# Substitutions in a minibinder against a Spirochaetota HTH domain protein

The target was the DNA binding HTH domain-containing protein from a Spirochaetota bacterium.

Target sequence, possibly a single domain: MLYRSAIIMDKPEKKNSISTKGRKKPVKLPDGYETLQQVLDRVEDEYIRKTLELTNWNLQKTSRVLDIARNTLKAKIQKYHIE

Starting minibinder, 73 residues: SPPAHTALGRLRRLVYTLRLFPILEQPGASDDEVIAVLREMTDDDLRHFRRVSSELMPRGARVADRVMARRAA

Structure prediction before any mutation:
């Protein structure tokens, strides 16, 4: 699998920070609460699926409507496991 | 309102479309609910929705044209 989209997403650091100087520490979110990136991904997943459905899987038309490059669309289809 | 090219601006546009298309897919549903949502949009978002809808959901483009015409009056 030549999947590259995960490379640009850093996992939250779980560094134990006894001293608070300059360190970023991820805040644990309440159950069911999504990060901004998780919301963006979920909505993007839904939208790409719907657009593909409405274009009958025409990739050229889909990428034009979504205003993204065709290779970007193919990568997102793989990222979200869209079938 | 965040610019359209930012992540939040793109999200706003996607959410509007995902909110509106199920309504537009219902045969016989009144346009009033769609009009109410379209009136919330900036001019730029409305033009974007009109363009997308013309490719995917022609009824939505016709409703958007009506909203745009009312704004011009």
């Amino acid at each position: 699998m030549l999947y590259r989209s995960a490379i640009i997403m850093d996992k939250p650091e779980k560094k134990n920070s006894i001293s608070t100087k300059g360190r970023k520490k991820p805040v644990k979110l309440p159950d069911g609460y999504e990060t901004l990136q998780q919301v963006l991904d979920r909505v993007e997943d839904e939208y790409i699926r719907k657009t593909l459905e409405l274009t009958n899987w025409n990739l050229q038309k889909t990428s034009r409507v979504l205003d993204i490059a065709r290779n970007t669309l193919k990568a997102k289809i793989q990222k979200y496991h869209i079938e | 309102s965040p610019p359209a090219h930012t992540a939040l601006g793109r999200l706003r546009r996607l959410v509007y479309t995902l909110r509106l298309f199920p309504i537009l897919e219902q045969p016989g549903a009144s346009d009033d609910e769609v009009i109410a949502v379209l009136r919330e949009m900036t001019d730029d978002d409305l033009r974007h929705f009109r363009r997308v809808s013309s490719e995917l959901m022609p009824r939505g483009a016709r409703v958007a044209d009506r909203v745009m015409a009312r704004r011009a009056a």

All structures were computer models, and all effects on binding were predicted from them rather than measured.

1. Under the binder substitution Leu18→Ala, predicted affinity for the target fell sharply. In the starting design, Leu18 of helix 1 lay against target Glu46 and Tyr47, whereas the alanine variant could not be placed reliably. A methyl group probably left too much of that surface uncovered.

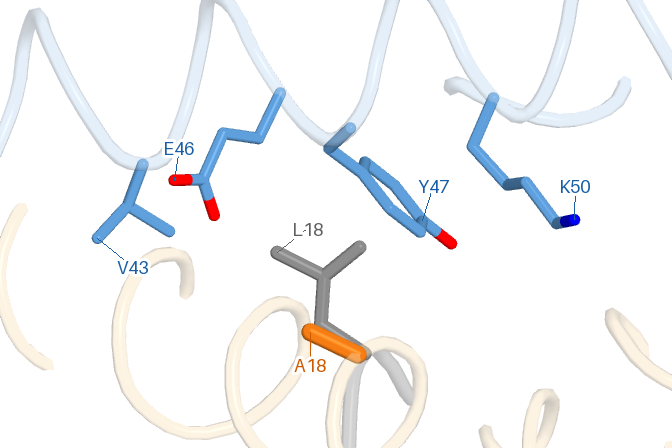
Leu18→Ala laid onto the earlier pose near target Glu46 and Tyr47, with the old side chain gray, the new one orange and target residues blue. Dashes in these pictures mark polar contacts in a single prediction; the text counts only contacts that most of the models share.

2. With Glu25→Asp, the modelled interaction was disfavoured. Glu25, in helix 1, had formed a salt bridge with target Lys50. Aspartate made no lasting contact, and binder Met57, in a loop, also lost touch with target Leu54. The charge was unchanged, so the likely problem was the shorter reach.

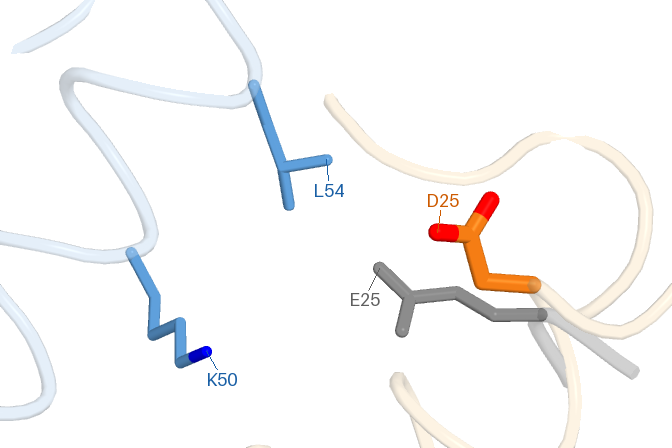
Glu25→Asp with target Lys50 and Leu54.

3. In the Glu55→Tyr variant, predicted recognition was poorer than in the working design, still the starting sequence. Glu55, in helix 3, had paired with target Arg64, made a backbone hydrogen bond to Lys61 and rested against Val65. Tyrosine kept the Lys61 and Val65 contacts but lost the salt bridge, a plausible cause of the decline. Binder Val15 also came away from target Val43.

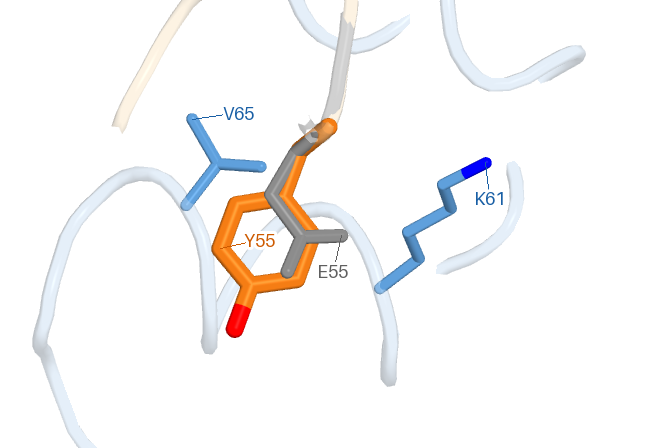
Glu55→Tyr with target Lys61 and Val65, the old binder laid onto the new pose.

4. Here Glu25→Gln was examined, and computed binding was diminished. Glutamine reached target Lys50, but with a hydrogen bond in place of the salt bridge. Together with the aspartate result, this suggested that position 25 needed both length and negative charge.

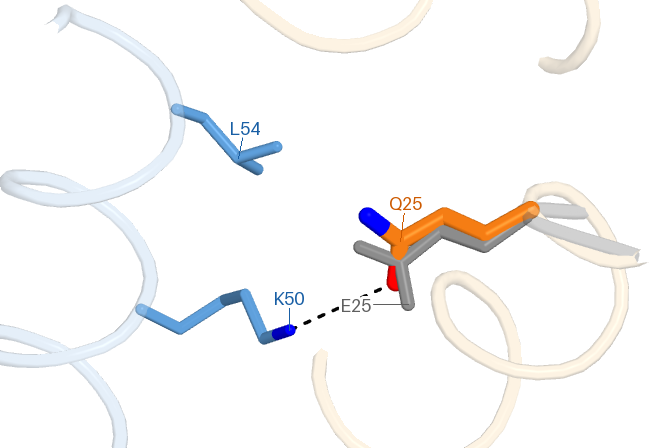
Glu25→Gln with target Lys50 and Leu54, the old binder laid onto the new pose.

5. The Leu56→Ser variant was predicted to associate far less readily than the working design. Leu56, in helix 3, had nestled among target Thr51, Leu54 and Val65, and with serine no dependable complex emerged. A small polar side chain presumably could not fill this largely nonpolar patch.

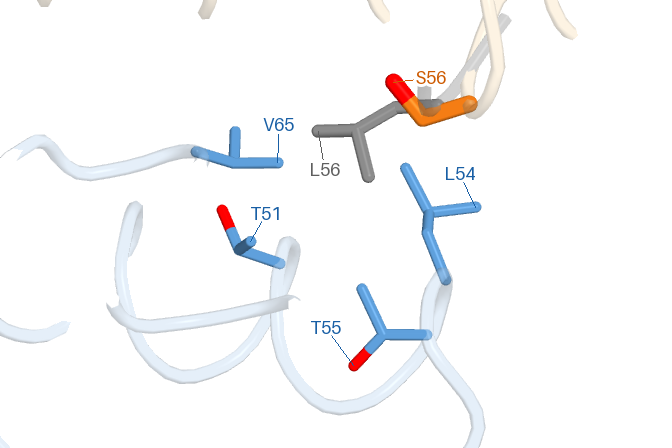
Leu56→Ser laid onto the earlier pose near target Thr51, Leu54 and Val65.

6. Under Ala7→Trp, expected affinity dropped steeply. Ala7, in helix 1, had touched target Leu40, but with tryptophan the binder's placement became uncertain. The indole may have been too bulky for the available space.

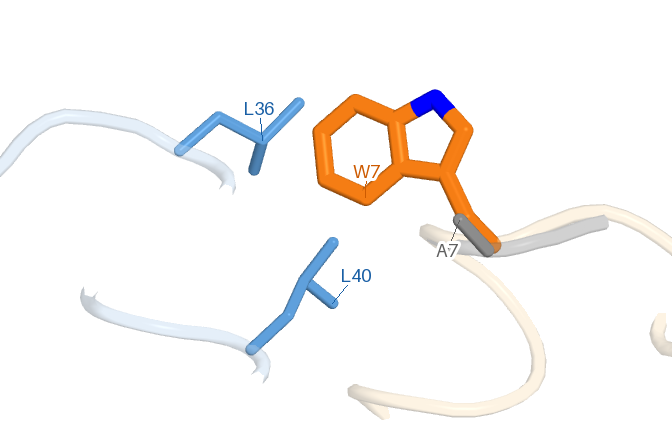
Ala7→Trp laid onto the earlier pose near target Leu36 and Leu40.

7. With Leu56→Phe, the predicted interaction was strongly disfavoured. No convincing arrangement replaced leucine's fit against target Thr51, Leu54 and Val65. Hydrophobicity alone seemed insufficient, perhaps because a rigid ring could not settle where the branched chain had.

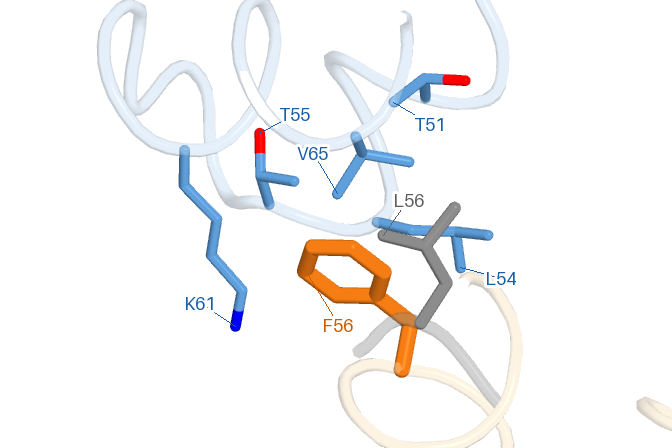
Leu56→Phe laid onto the earlier pose near target Thr51, Leu54 and Val65.

8. In the Glu55→Gln variant, modelled recognition was poorer than in the working design. The backbone hydrogen bond to target Lys61 and the contact with Val65 survived, but the salt bridge to Arg64 did not. Because glutamine is nearly the same shape as glutamate, this pointed to the charge as what mattered.

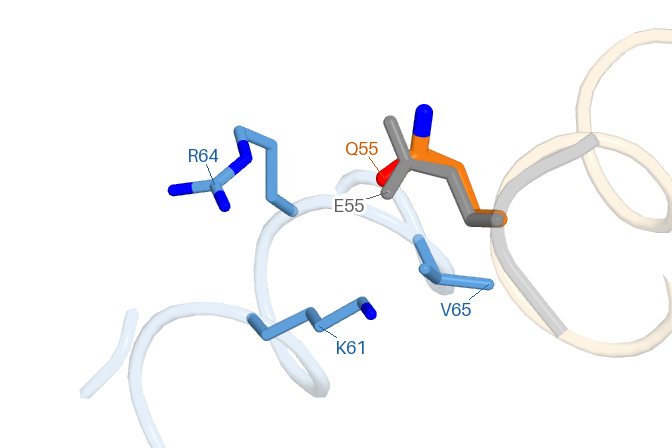
Glu55→Gln with target Lys61, Arg64 and Val65.

9. This trial examined Ala7→Thr, which enhanced predicted binding. Threonine sat against target Leu40 just as alanine had, so no new partner explained the gain. Its modest extra bulk may have made a closer fit without the crowding suspected for tryptophan. Thr7 entered the working design.

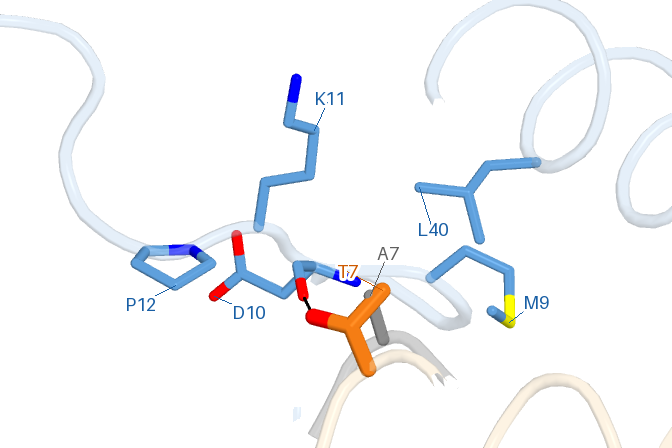
Ala7→Thr with target Leu40 and Met9 through Pro12, the old binder laid onto the new pose.

10. The Leu18→Phe variant was expected to associate much less readily than the working design. Leucine had fitted against target Glu46 and Tyr47, while phenylalanine left the binding mode unresolved. Since alanine had also fared badly, the site appeared to select for leucine's size and shape.

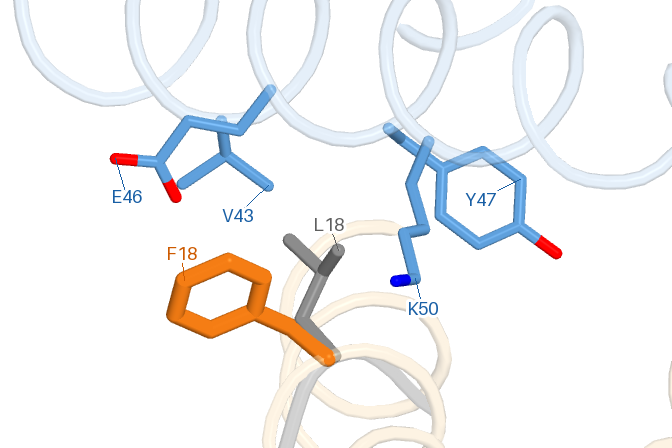
Leu18→Phe laid onto the earlier pose near target Glu46 and Tyr47.

11. Under Phe21→Trp, computed affinity went up. In the working design, Phe21 of helix 1 lay against target Lys50 and Leu54, and tryptophan kept the same partners. The larger ring probably covered more of the leucine and of the lysine's aliphatic stem. Trp21 was carried forward alongside Thr7.

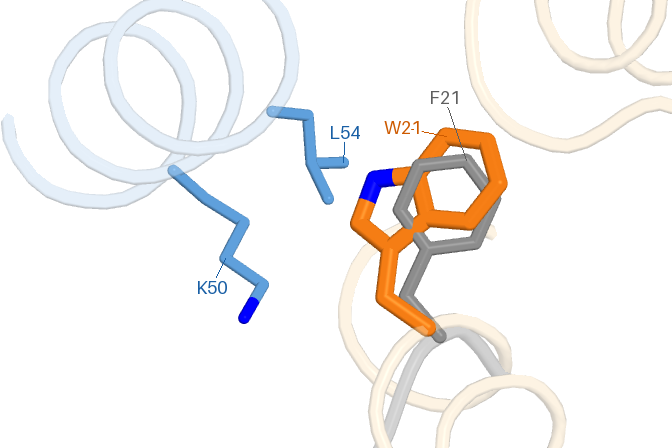
Phe21→Trp with target Lys50 and Leu54.

12. With the reversion Thr7→Ala, the modelled interaction was heavily disfavoured. Either residue touched target Leu40, so the contacts did not account for so large a loss. The result did support the value of threonine, now with Trp21 present, and Thr7 stayed.

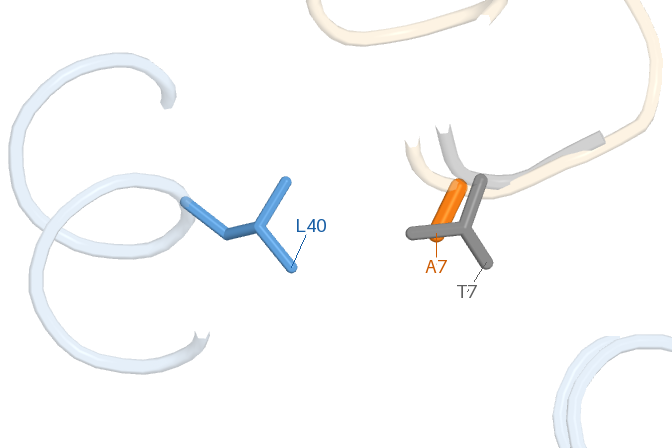
Thr7→Ala with target Leu40, the old binder laid onto the new pose.

13. In the Glu55→Thr variant, predicted recognition was far poorer than in the working design. Threonine still met target Val65 but lost both the Arg64 salt bridge and the backbone hydrogen bond to Lys61, and binder Val52 parted from target Val65. Elsewhere, binder Leu18 gained contact with target Lys50, and binder Glu25 no longer sat near the like charge of target Glu53. Those changes apparently could not offset the loosening along helix 3.

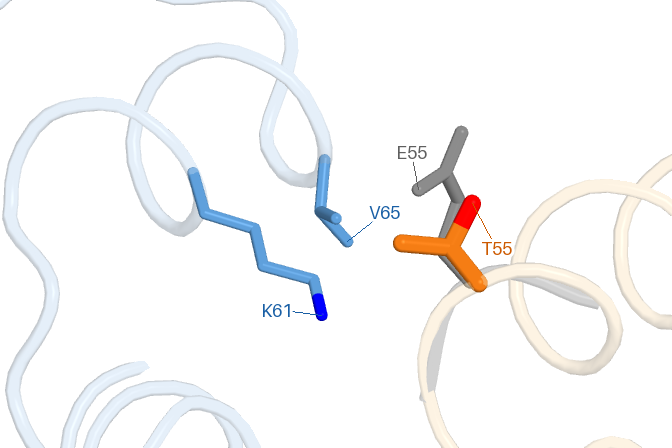
Glu55→Thr with target Lys61 and Val65, the old binder laid onto the new pose.

14. Next Leu56→Tyr was examined, and expected binding was greatly diminished. Leucine had rested on target Leu54 and Val65 in the working design, whereas the tyrosine variant had no trustworthy orientation on the target. As with phenylalanine, an aromatic ring seemed ill suited to this patch.

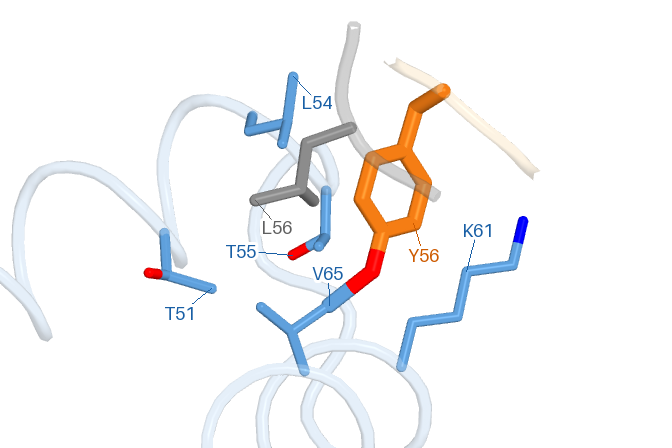
Leu56→Tyr with target Thr51, Leu54, Thr55 and Val65.

15. The Leu11→Arg variant was predicted to associate far less readily than the working design. Leu11, in helix 1, had covered target Val39, Leu40 and Val43, and with arginine the complex was poorly defined. Burying a charge among those aliphatic side chains was probably too costly.

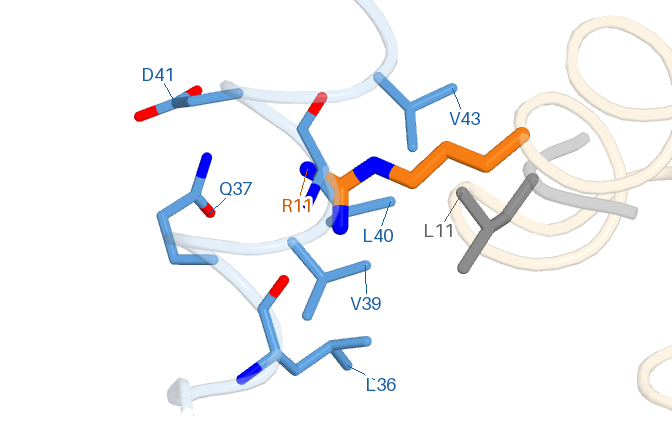
Leu11→Arg laid onto the earlier pose near target Val39, Leu40 and Val43.

16. Under Leu14→Arg, predicted affinity rose. Leu14, in helix 1, had contacted target Val43 and Tyr47. Arginine gave up Val43, stayed against Tyr47 and formed a salt bridge with target Glu44, which likely explained why a charge suited this position. Binder Leu18 also picked up target Lys50, and binder Trp21 reached target Thr51. Binder Glu55 traded its backbone hydrogen bond to target Lys61 for a packing contact and left target Val65. Arg14 was kept.

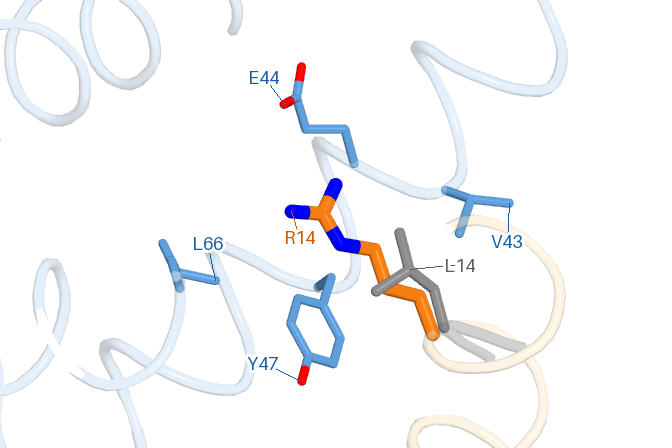
Leu14→Arg with target Val43, Glu44, Tyr47 and Leu66.

The best design overall was Ala7→Thr + Leu14→Arg + Phe21→Trp. It was predicted to bind far better than the starting design, and its interface was modelled with confidence.

Final sequence: SPPAHTTLGRLRRRVYTLRLWPILEQPGASDDEVIAVLREMTDDDLRHFRRVSSELMPRGARVADRVMARRAA

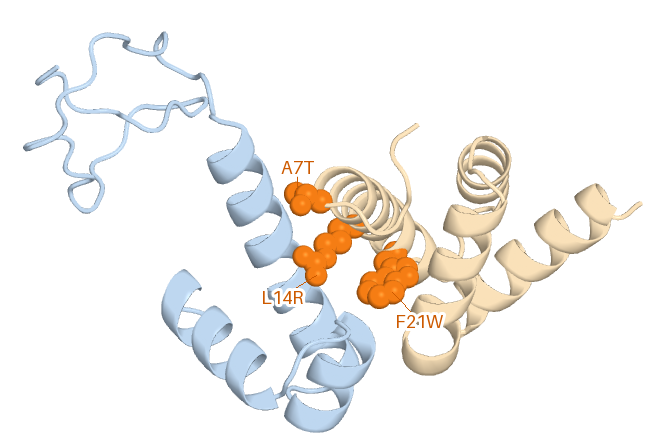
The final complex, with the target pale blue, the binder pale orange and the side chains from Ala7→Thr + Leu14→Arg + Phe21→Trp as orange spheres.

Against this target, the predictions favoured a closely fitted nonpolar core. Along binder helix 1, that meant threonine at position 7 against target Leu40, leucine at 11 over Val39, Leu40 and Val43, leucine at 18 against Glu46, Tyr47 and Lys50, and tryptophan at 21 across Lys50, Thr51 and Leu54. In helix 3, it meant leucine at 56 against target Leu54, Thr55 and Val65. Binder Val15, Thr17, Val52 and Met57 also lined the interface, but their preferences went untested.

Around that core, the predictions favoured long charged side chains with an opposite charge in reach: binder Arg14 for target Glu44, binder Glu25 for target Lys50 and binder Glu55 for target Arg64. They argued against shortening binder Glu25, neutralising either glutamate, putting arginine at position 11, using alanine or tryptophan in place of Thr7, and exchanging Leu18 or Leu56 for a small or aromatic residue.